# Reading a minibinder interface, mutation by mutation

The starting design is a 93-residue helical minibinder, modeled against a DUF2218 domain-containing protein from Rhodobacterales. The structures here are computed rather than measured, so read every effect on binding as a prediction.

Target sequence: MFVTTARFATPHAAKYIAQLCKHFAHKVPADWDEGQGQAALPSGPVSLRAEADALLVRITAEDAKAMIQSRFVVDSHLVTFAHREGFTGLQWQIEAAPAEVG

Starting design: SKELVKFVKKTLNEQYAIVAKLVKQLNPANAKEIQEDYLNIDQNFSRPWIAFDGAKSPKLKKLQGKRLRKALKQFNADFKKVVAKAKAKIAAQ

Here is the predicted structure of the unmutated complex.
Amino acid sequence: MFVTTARFATPHAAKYIAQLCKHFAHKVPADWDEGQGQAALPSGPVSLRAEADALLVRITAEDAKAMIQSRFVVDSHLVTFAHREGFTGLQWQIEAAPAEVG
Amino acid sequence: SKELVKFVKKTLNEQYAIVAKLVKQLNPANAKEIQEDYLNIDQNFSRPWIAFDGAKSPKLKKLQGKRLRKALKQFNADFKKVVAKAKAKIAAQ
């Protein structure tokens, strides 16, 4: 089990959440509001959260292959939606296993 | 441009298949460490690839293609280190 996160500085987080989740909802279970969203990608769940100045992304994946696939799906679509900001991909961090916390 | 994408995809698929086979031979802690190492080098490679994919103009596409080829060479070098580490851990188990 792997968890990866990213933060994208933008005043438009709620807009991107809606765009991503609306797109994903065509193919997988997804729901969202102005503050948060989630999608059950085949390679693992994606969760999104809006702050006033950032979009936060979290992906859970069973193995490295699934994580790479999910990161690429989010990045490639977000590049399309955020092209006016010059977006070229998220800087992903792999979380140290926080499973002991719960 | 299409040939570069095909080459990158083929290379990544082949390298991941190698990592998957090695990871199956590792205990859970070692398997996780090797998978994390591979995820870290993949992360360093994925930004140049996404920049190339998103480049709209021919001039920018050419520039990002050069950067992607350089990043692939570095990724291949780092991949060899991950494989060597995995093989050493298998031998030590």
């Amino acid at each position: 089990m792997f968890v990866t996160t990213a933060r994208f500085a933008t005043p438009h987080a709620a807009k991107y959440i809606a765009q991503l989740c609306k797109h994903f909802a065509h193919k997988v279970p997804a729901d969202w509001d102005e503050g948060q969203g989630q999608a059950a990608l085949p390679s693992g769940p994606v969760s999104l959260r809006a702050e006033a100045d950032a979009l936060l992304v979290r992906i859970t994946a069973e193995d490295a292959k699934a994580m790479i696939q999910s990161r690429f799906v989010v990045d490639s679509h977000l590049v399309t939606f955020a092209h006016r900001e010059g977006f070229t991909g998220l800087q992903w961090q792999i979380e140290a296993a926080p499973a002991e916390v719960g | 441009s299409k040939e570069l994408v095909k080459f990158v995809k083929k290379t990544l698929n082949e390298q991941y298949a190698i990592v998957a086979k090695l990871v199956k031979q590792l205990n859970p802690a070692n398997a996780k460490e090797i998978q994390e190492d591979y995820l870290n080098i993949d992360q360093n490679f994925s930004r140049p690839w996404i920049a190339f994919d998103g480049a709209k103009s021919p001039k920018l596409k050419k520039l990002q293609g050069k950067r992607l080829r350089k990043a692939l060479k570095q990724f291949n070098a780092d991949f060899k280190k991950v494989v060597a580490k995995a093989k050493a851990k298998i031998a030590a188990q």

The binder lays its second helix along the target. Binder Gln35 rests against target Phe2, and binder Tyr38, Leu39 and Asp42 gather around target Ile68. Further along, binder Gln43 and Arg47 hydrogen bond to the backbone of a target loop, while binder Trp49 and Ile50 meet target Phe72. From the binder's first helix, Tyr16 reaches target Ala64 and Lys65.

All mutations are in the binder. Each design is made from, and compared with, the best one so far, called the baseline.

## 1. p.Asp42Glu/p.Ile50Ala

As far as predicted binding goes, p.Asp42Glu/p.Ile50Ala is detrimental. In the baseline, binder Asp42 touches target Ile68 and forms a salt bridge with target Arg71, while binder Ile50 sits against target Phe72, Asp75 and Val79.

The mutant has no reliable modeled pose. Lengthening the acid may disturb the charge pairing, and alanine offers less nonpolar surface, but this design cannot separate the two effects. Neither mutation is kept.

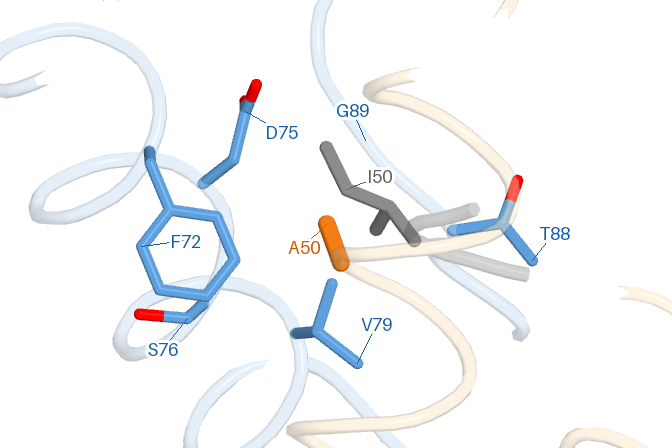
The p.Ile50Ala site, with the old side chain in gray, the new one in orange, and target Phe72, Asp75, Ser76 and Val79 among the residues in blue. Here and below, any dashes link polar atoms that lie close in one sampled model; the text follows the consensus of the predictions, so the two can differ.

## 2. p.Asp42Leu

With p.Asp42Leu, the binder is predicted to bind far worse. Leucine branches much as aspartate does, but it cannot form the salt bridge to target Arg71. Losing the charge is a plausible cause, although the mutant's placement is too uncertain to confirm it. Asp42 stays.

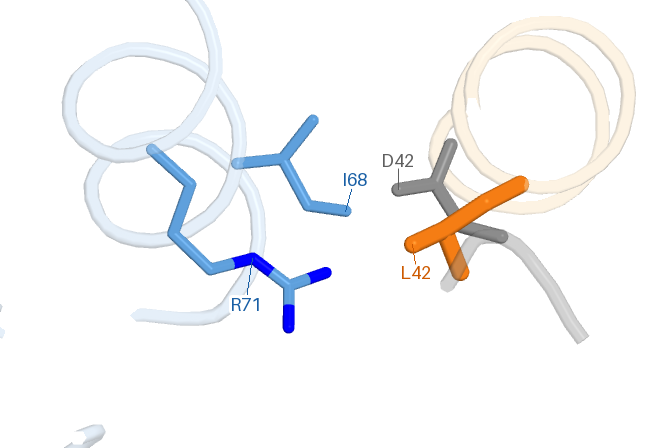
The p.Asp42Leu site with target Ile68 and Arg71.

## 3. p.Leu39Arg

A quick look at p.Leu39Arg: it seems to hurt predicted binding. Binder Leu39 nestles in a hydrophobic patch formed by target Phe2, Ala64, Met67, Ile68 and Ile94. No dependable pose emerges for arginine, but burying a positive charge here, near target Arg71, would probably be costly. The baseline stands.

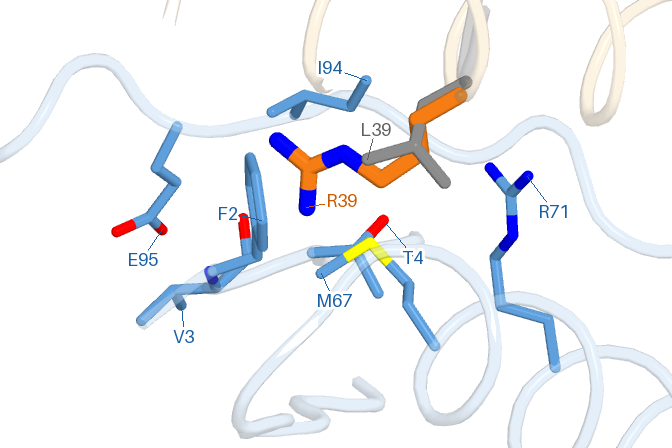
The p.Leu39Arg variant laid onto the earlier pose, with target residues including Phe2, Met67, Arg71 and Ile94.

## 4. p.Leu39Trp

The predicted interface for p.Leu39Trp is worse than the baseline's. Tryptophan is largely nonpolar, like the target patch around Met67 and Ile94, but much bulkier than leucine. Its contacts are uncertain. Together with the arginine result, this suggests that the patch prefers a medium-sized hydrophobic side chain, and Leu39 remains.

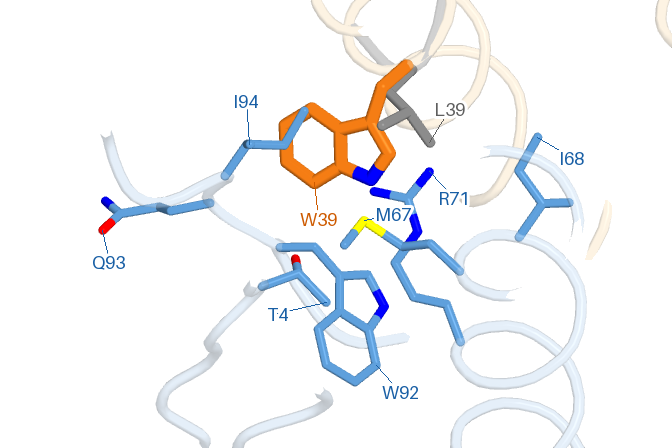
The p.Leu39Trp variant laid onto the earlier pose, with target residues including Met67, Ile68, Trp92 and Ile94.

## 5. p.Ala51Ile

For binding the target, p.Ala51Ile is predicted to be about neutral. Position 51 lies on the binder's second helix, yet neither alanine nor isoleucine makes a lasting target contact. The extra bulk presumably has nothing to engage, and the baseline keeps alanine.

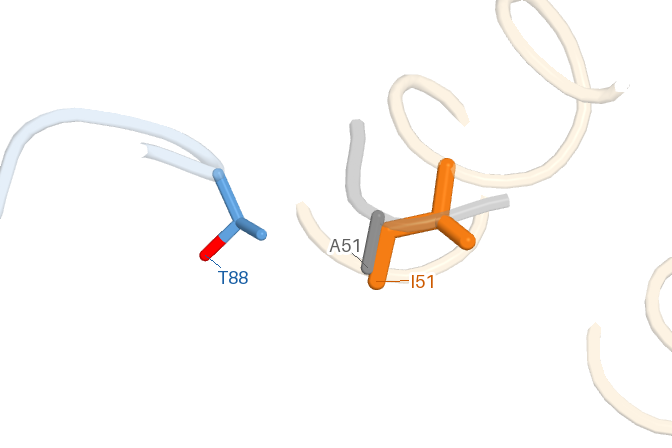
The p.Ala51Ile site with target Thr88.

## 6. p.Ile50Thr

The mutation p.Ile50Thr makes the modeled binder bind far worse. Threonine keeps isoleucine's branch near the backbone, but it is shorter and carries a hydroxyl. That likely makes it a poor cover for target Phe72 and Val79, though there is no trustworthy pose to check. Ile50 stays.

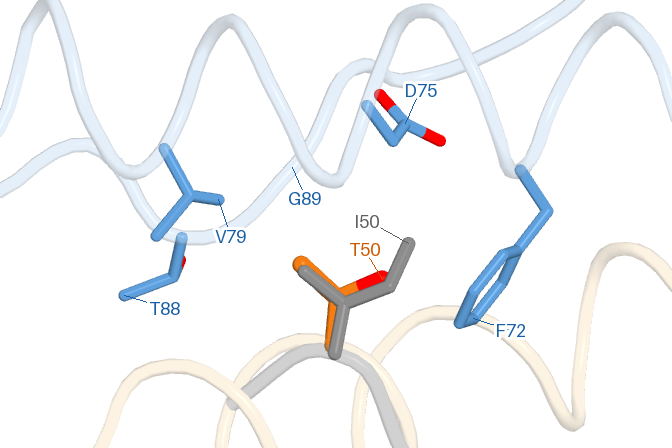
The p.Ile50Thr variant laid onto the earlier pose, with target residues including Phe72, Asp75 and Val79.

## 7. p.Trp49Val

In brief, p.Trp49Val seems to hurt predicted binding badly. Binder Trp49 sets its broad ring system against target Phe72. The valine mutant cannot be placed with confidence, but such a short side chain would probably cover much less of that ring. The mutation is dropped.

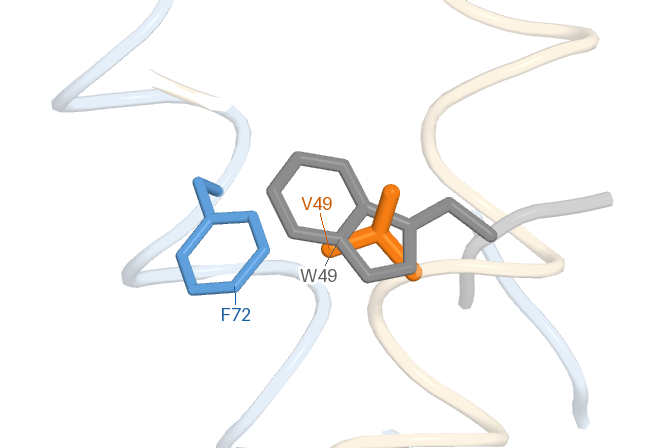
The p.Trp49Val site with target Phe72.

## 8. p.Arg47Met

Against this target, p.Arg47Met is expected to give a poorer interface than the baseline. Binder Arg47 hydrogen bonds to the backbone of target Gly89. Methionine is also long and flexible, but its side chain cannot donate a hydrogen bond. That may explain the loss, though the new pose is unsettled. Arg47 is retained.

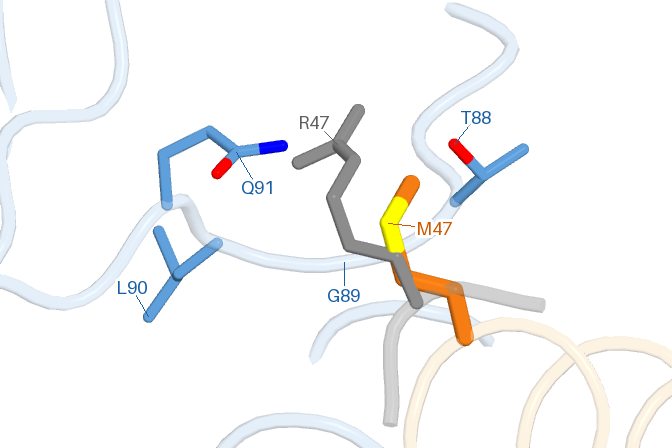
The p.Arg47Met site with target Thr88, Gly89, Leu90 and Gln91.

## 9. p.Asp42Ile

Where binding is concerned, p.Asp42Ile is predicted to be detrimental. Isoleucine might seem a natural neighbor for target Ile68, but like leucine it has no charge to offer target Arg71, and it yields no convincing pose. Both results suggest that a small acid suits this spot better than a hydrophobe. The starting design remains the baseline.

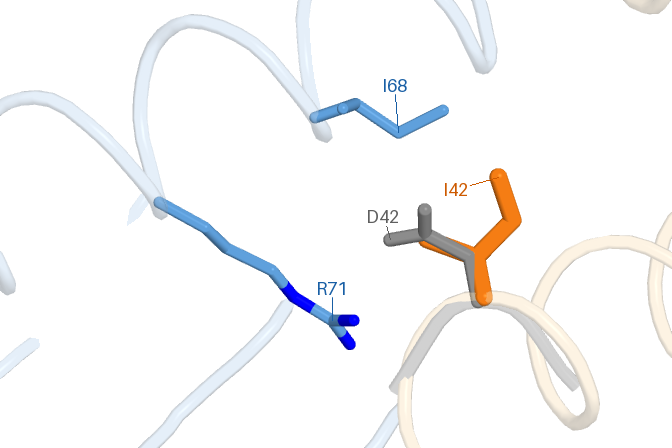
The p.Asp42Ile site with target Ile68 and Arg71.

## 10. p.Gly54His

With p.Gly54His, the binder is predicted to bind far better. Glycine at this point on the second helix has no consistent target contact. Histidine lies against target Ser76 and Val79 and hydrogen bonds to Thr80 and the Ser76 backbone. Elsewhere, binder Arg47 gains a hydrogen bond to the backbone of target Leu90.

A ring that can both pack and hydrogen bond seems well matched to this partly polar stretch of target helix. Replacing flexible glycine may also steady the binder's own helix. This design becomes the baseline.

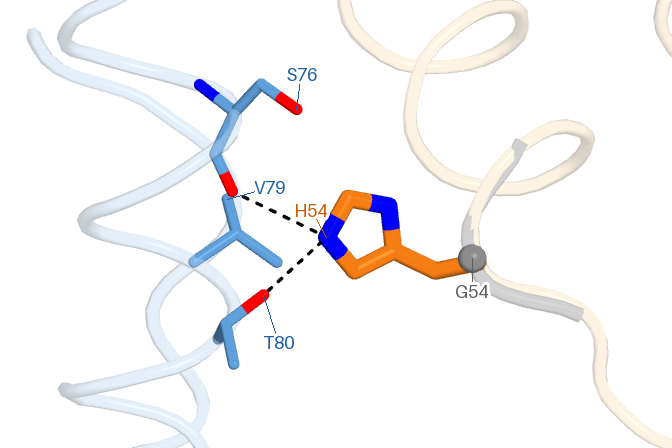
The p.Gly54His site, with the old binder laid onto the new pose, beside target Ser76, Val79 and Thr80.

## 11. p.Asp53Leu

A quick read of p.Asp53Leu: it seems to help predicted binding. Binder Asp53 only grazes target Ser76, whereas leucine settles against target Phe72, joining binder Trp49 and Ile50. The gain probably comes from enclosing that aromatic ring more fully in nonpolar surface. Leu53 is carried forward alongside His54.

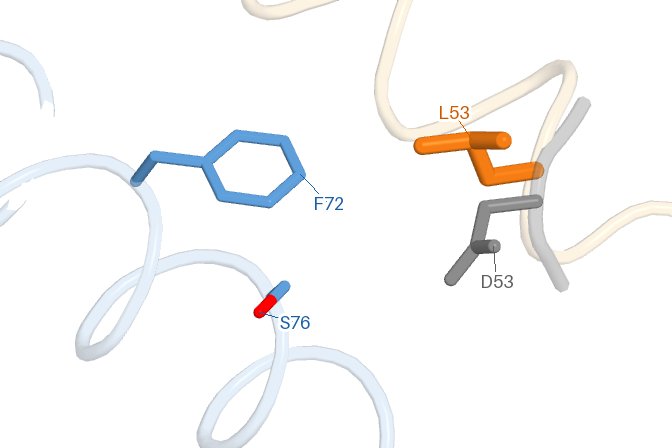
The p.Asp53Leu site with target Phe72 and Ser76.

## 12. p.Gln35Lys/p.Arg47Thr

The computed interface for p.Gln35Lys/p.Arg47Thr is far worse than the baseline's. In the current baseline, binder Gln35 touches target Phe2 and Ala64 and hydrogen bonds to the Ala64 backbone. Binder Arg47 hydrogen bonds to target Thr88 and Gln91 and to the backbones of Gly89 and Leu90.

Threonine is probably too short to span that loop, and lysine brings charge to a nonpolar patch. With both changed and no reliable pose, the blame cannot be divided. Neither is kept.

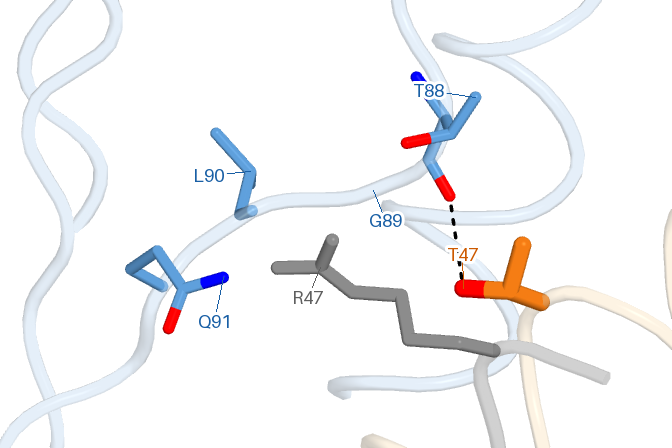
The p.Arg47Thr site with target Thr88, Gly89, Leu90 and Gln91.

## 13. p.Tyr16Arg/p.His54Glu

As far as modeled binding goes, p.Tyr16Arg/p.His54Glu is strongly detrimental. Binder Tyr16 leans on target Lys65 and Ile68, which arginine merely brushes. Binder Glu54 still meets target Val79 and hydrogen bonds to Thr80, but loses histidine's contacts with Ser76. Binder Arg47 also lets go of target Thr88.

Each mutation trades a ring for a flexible, charged chain, and either could contribute by loosening the fit. The baseline is unchanged.

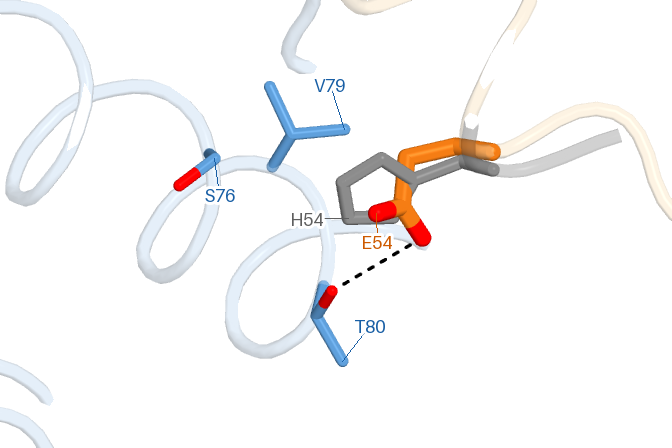
The p.His54Glu site with target Ser76, Val79 and Thr80.

## 14. p.Arg47Lys/p.Trp49Val

The pair p.Arg47Lys/p.Trp49Val is expected to make the binder bind far worse. Binder Lys47 touches target Gly89 and hydrogen bonds to Gln91, but lacks arginine's bonds to target Thr88 and the loop backbone. Binder Val49 still reaches target Phe72. Further away, binder Tyr16 loses target Ile68, and binder Gln35 loses target Ala64.

Valine alone is already very costly in design 7, so lysine's share is unclear. Its contacts do suggest that positive charge cannot replace arginine's forked set of hydrogen bond donors. Both mutations are dropped.

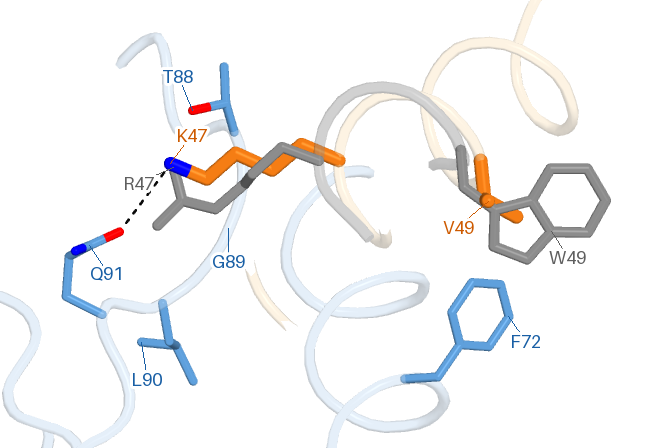
The p.Arg47Lys/p.Trp49Val sites with target Phe72, Thr88, Gly89, Leu90 and Gln91.

## 15. p.Lys32Arg/p.Ile34Phe

In short, p.Lys32Arg/p.Ile34Phe seems to help predicted binding. Early in the second helix, binder Lys32 touches only target Phe2. Arginine keeps that contact, reaches target Ala97, and hydrogen bonds to the backbones of target Met1 and Glu95. Binder Arg47 no longer rests against target Thr88, though their hydrogen bond survives.

Position 34 makes no persistent target contact before or after. Arginine therefore offers the more visible explanation, but neither mutation is tested alone. Both enter the baseline.

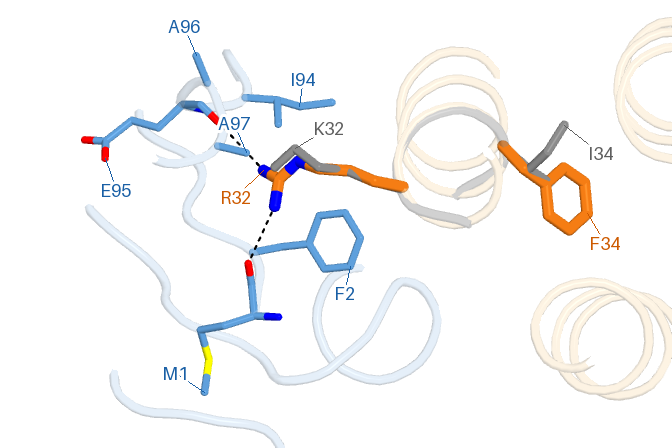
The p.Lys32Arg/p.Ile34Phe sites with target residues including Met1, Phe2, Glu95 and Ala97.

## 16. p.Ile50Ala

The predicted interface for p.Ile50Ala is far worse than the baseline's. Binder Ile50 contacts target Phe72, Asp75, Ser76 and Val79, while alanine keeps only Phe72 and Ser76. Binder Tyr16 also loses target Ile68. Binder Asp42 regains its salt bridge with target Arg71, absent from the current baseline, but that does not compensate. As with threonine, a smaller side chain seems to underfill the site. Ile50 stays.

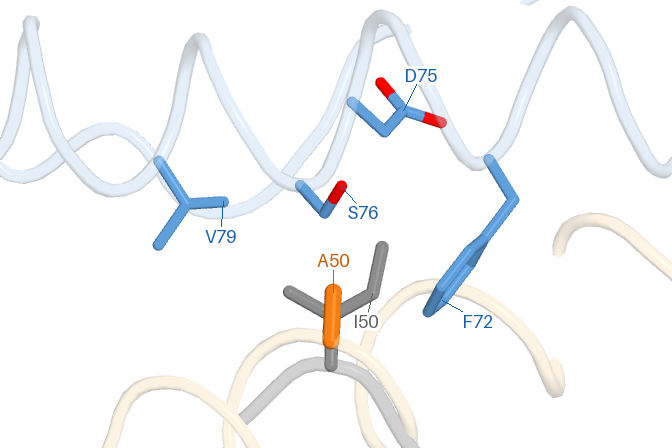
The p.Ile50Ala site with target Phe72, Asp75, Ser76 and Val79.

## What this target wants from a binder

The best design overall carries p.Lys32Arg/p.Ile34Phe/p.Asp53Leu/p.Gly54His. It is predicted to bind far better than the start, and its interface is modeled with confidence.

Final design: SKELVKFVKKTLNEQYAIVAKLVKQLNPANAREFQEDYLNIDQNFSRPWIAFLHAKSPKLKKLQGKRLRKALKQFNADFKKVVAKAKAKIAAQ

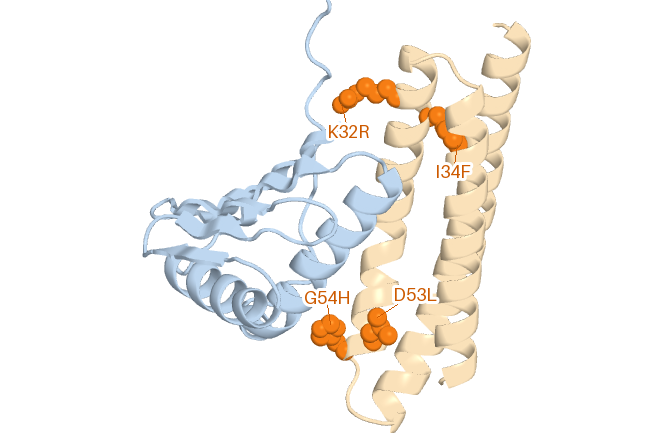
The whole final complex, with the target in pale blue, the binder in pale orange, and side chains that differ from the start as orange spheres.

The predictions favor a long helix that covers two nonpolar areas. At the target's Met67, Ile68 and Ile94, binder position 39 does best with a medium-sized hydrophobe, leucine. Around target Phe72, the preferred binder residues are a large aromatic at 49, a full-sized isoleucine at 50 and leucine at 53.

Polar contacts border these areas. The models favor binder His54 against target Ser76 and Thr80, binder Arg47 along the target loop from Thr88 to Leu90, and aspartate at binder position 42, although its salt bridge is missing from the final model. Binder Tyr16, Arg32 and Gln35 also engage the target, but their mutations are only assessed in pairs.

The predictions argue against arginine or a bulky ring at 39, branched hydrophobes at 42, fewer hydrogen bond donors at 47, and smaller side chains at 49 or 50.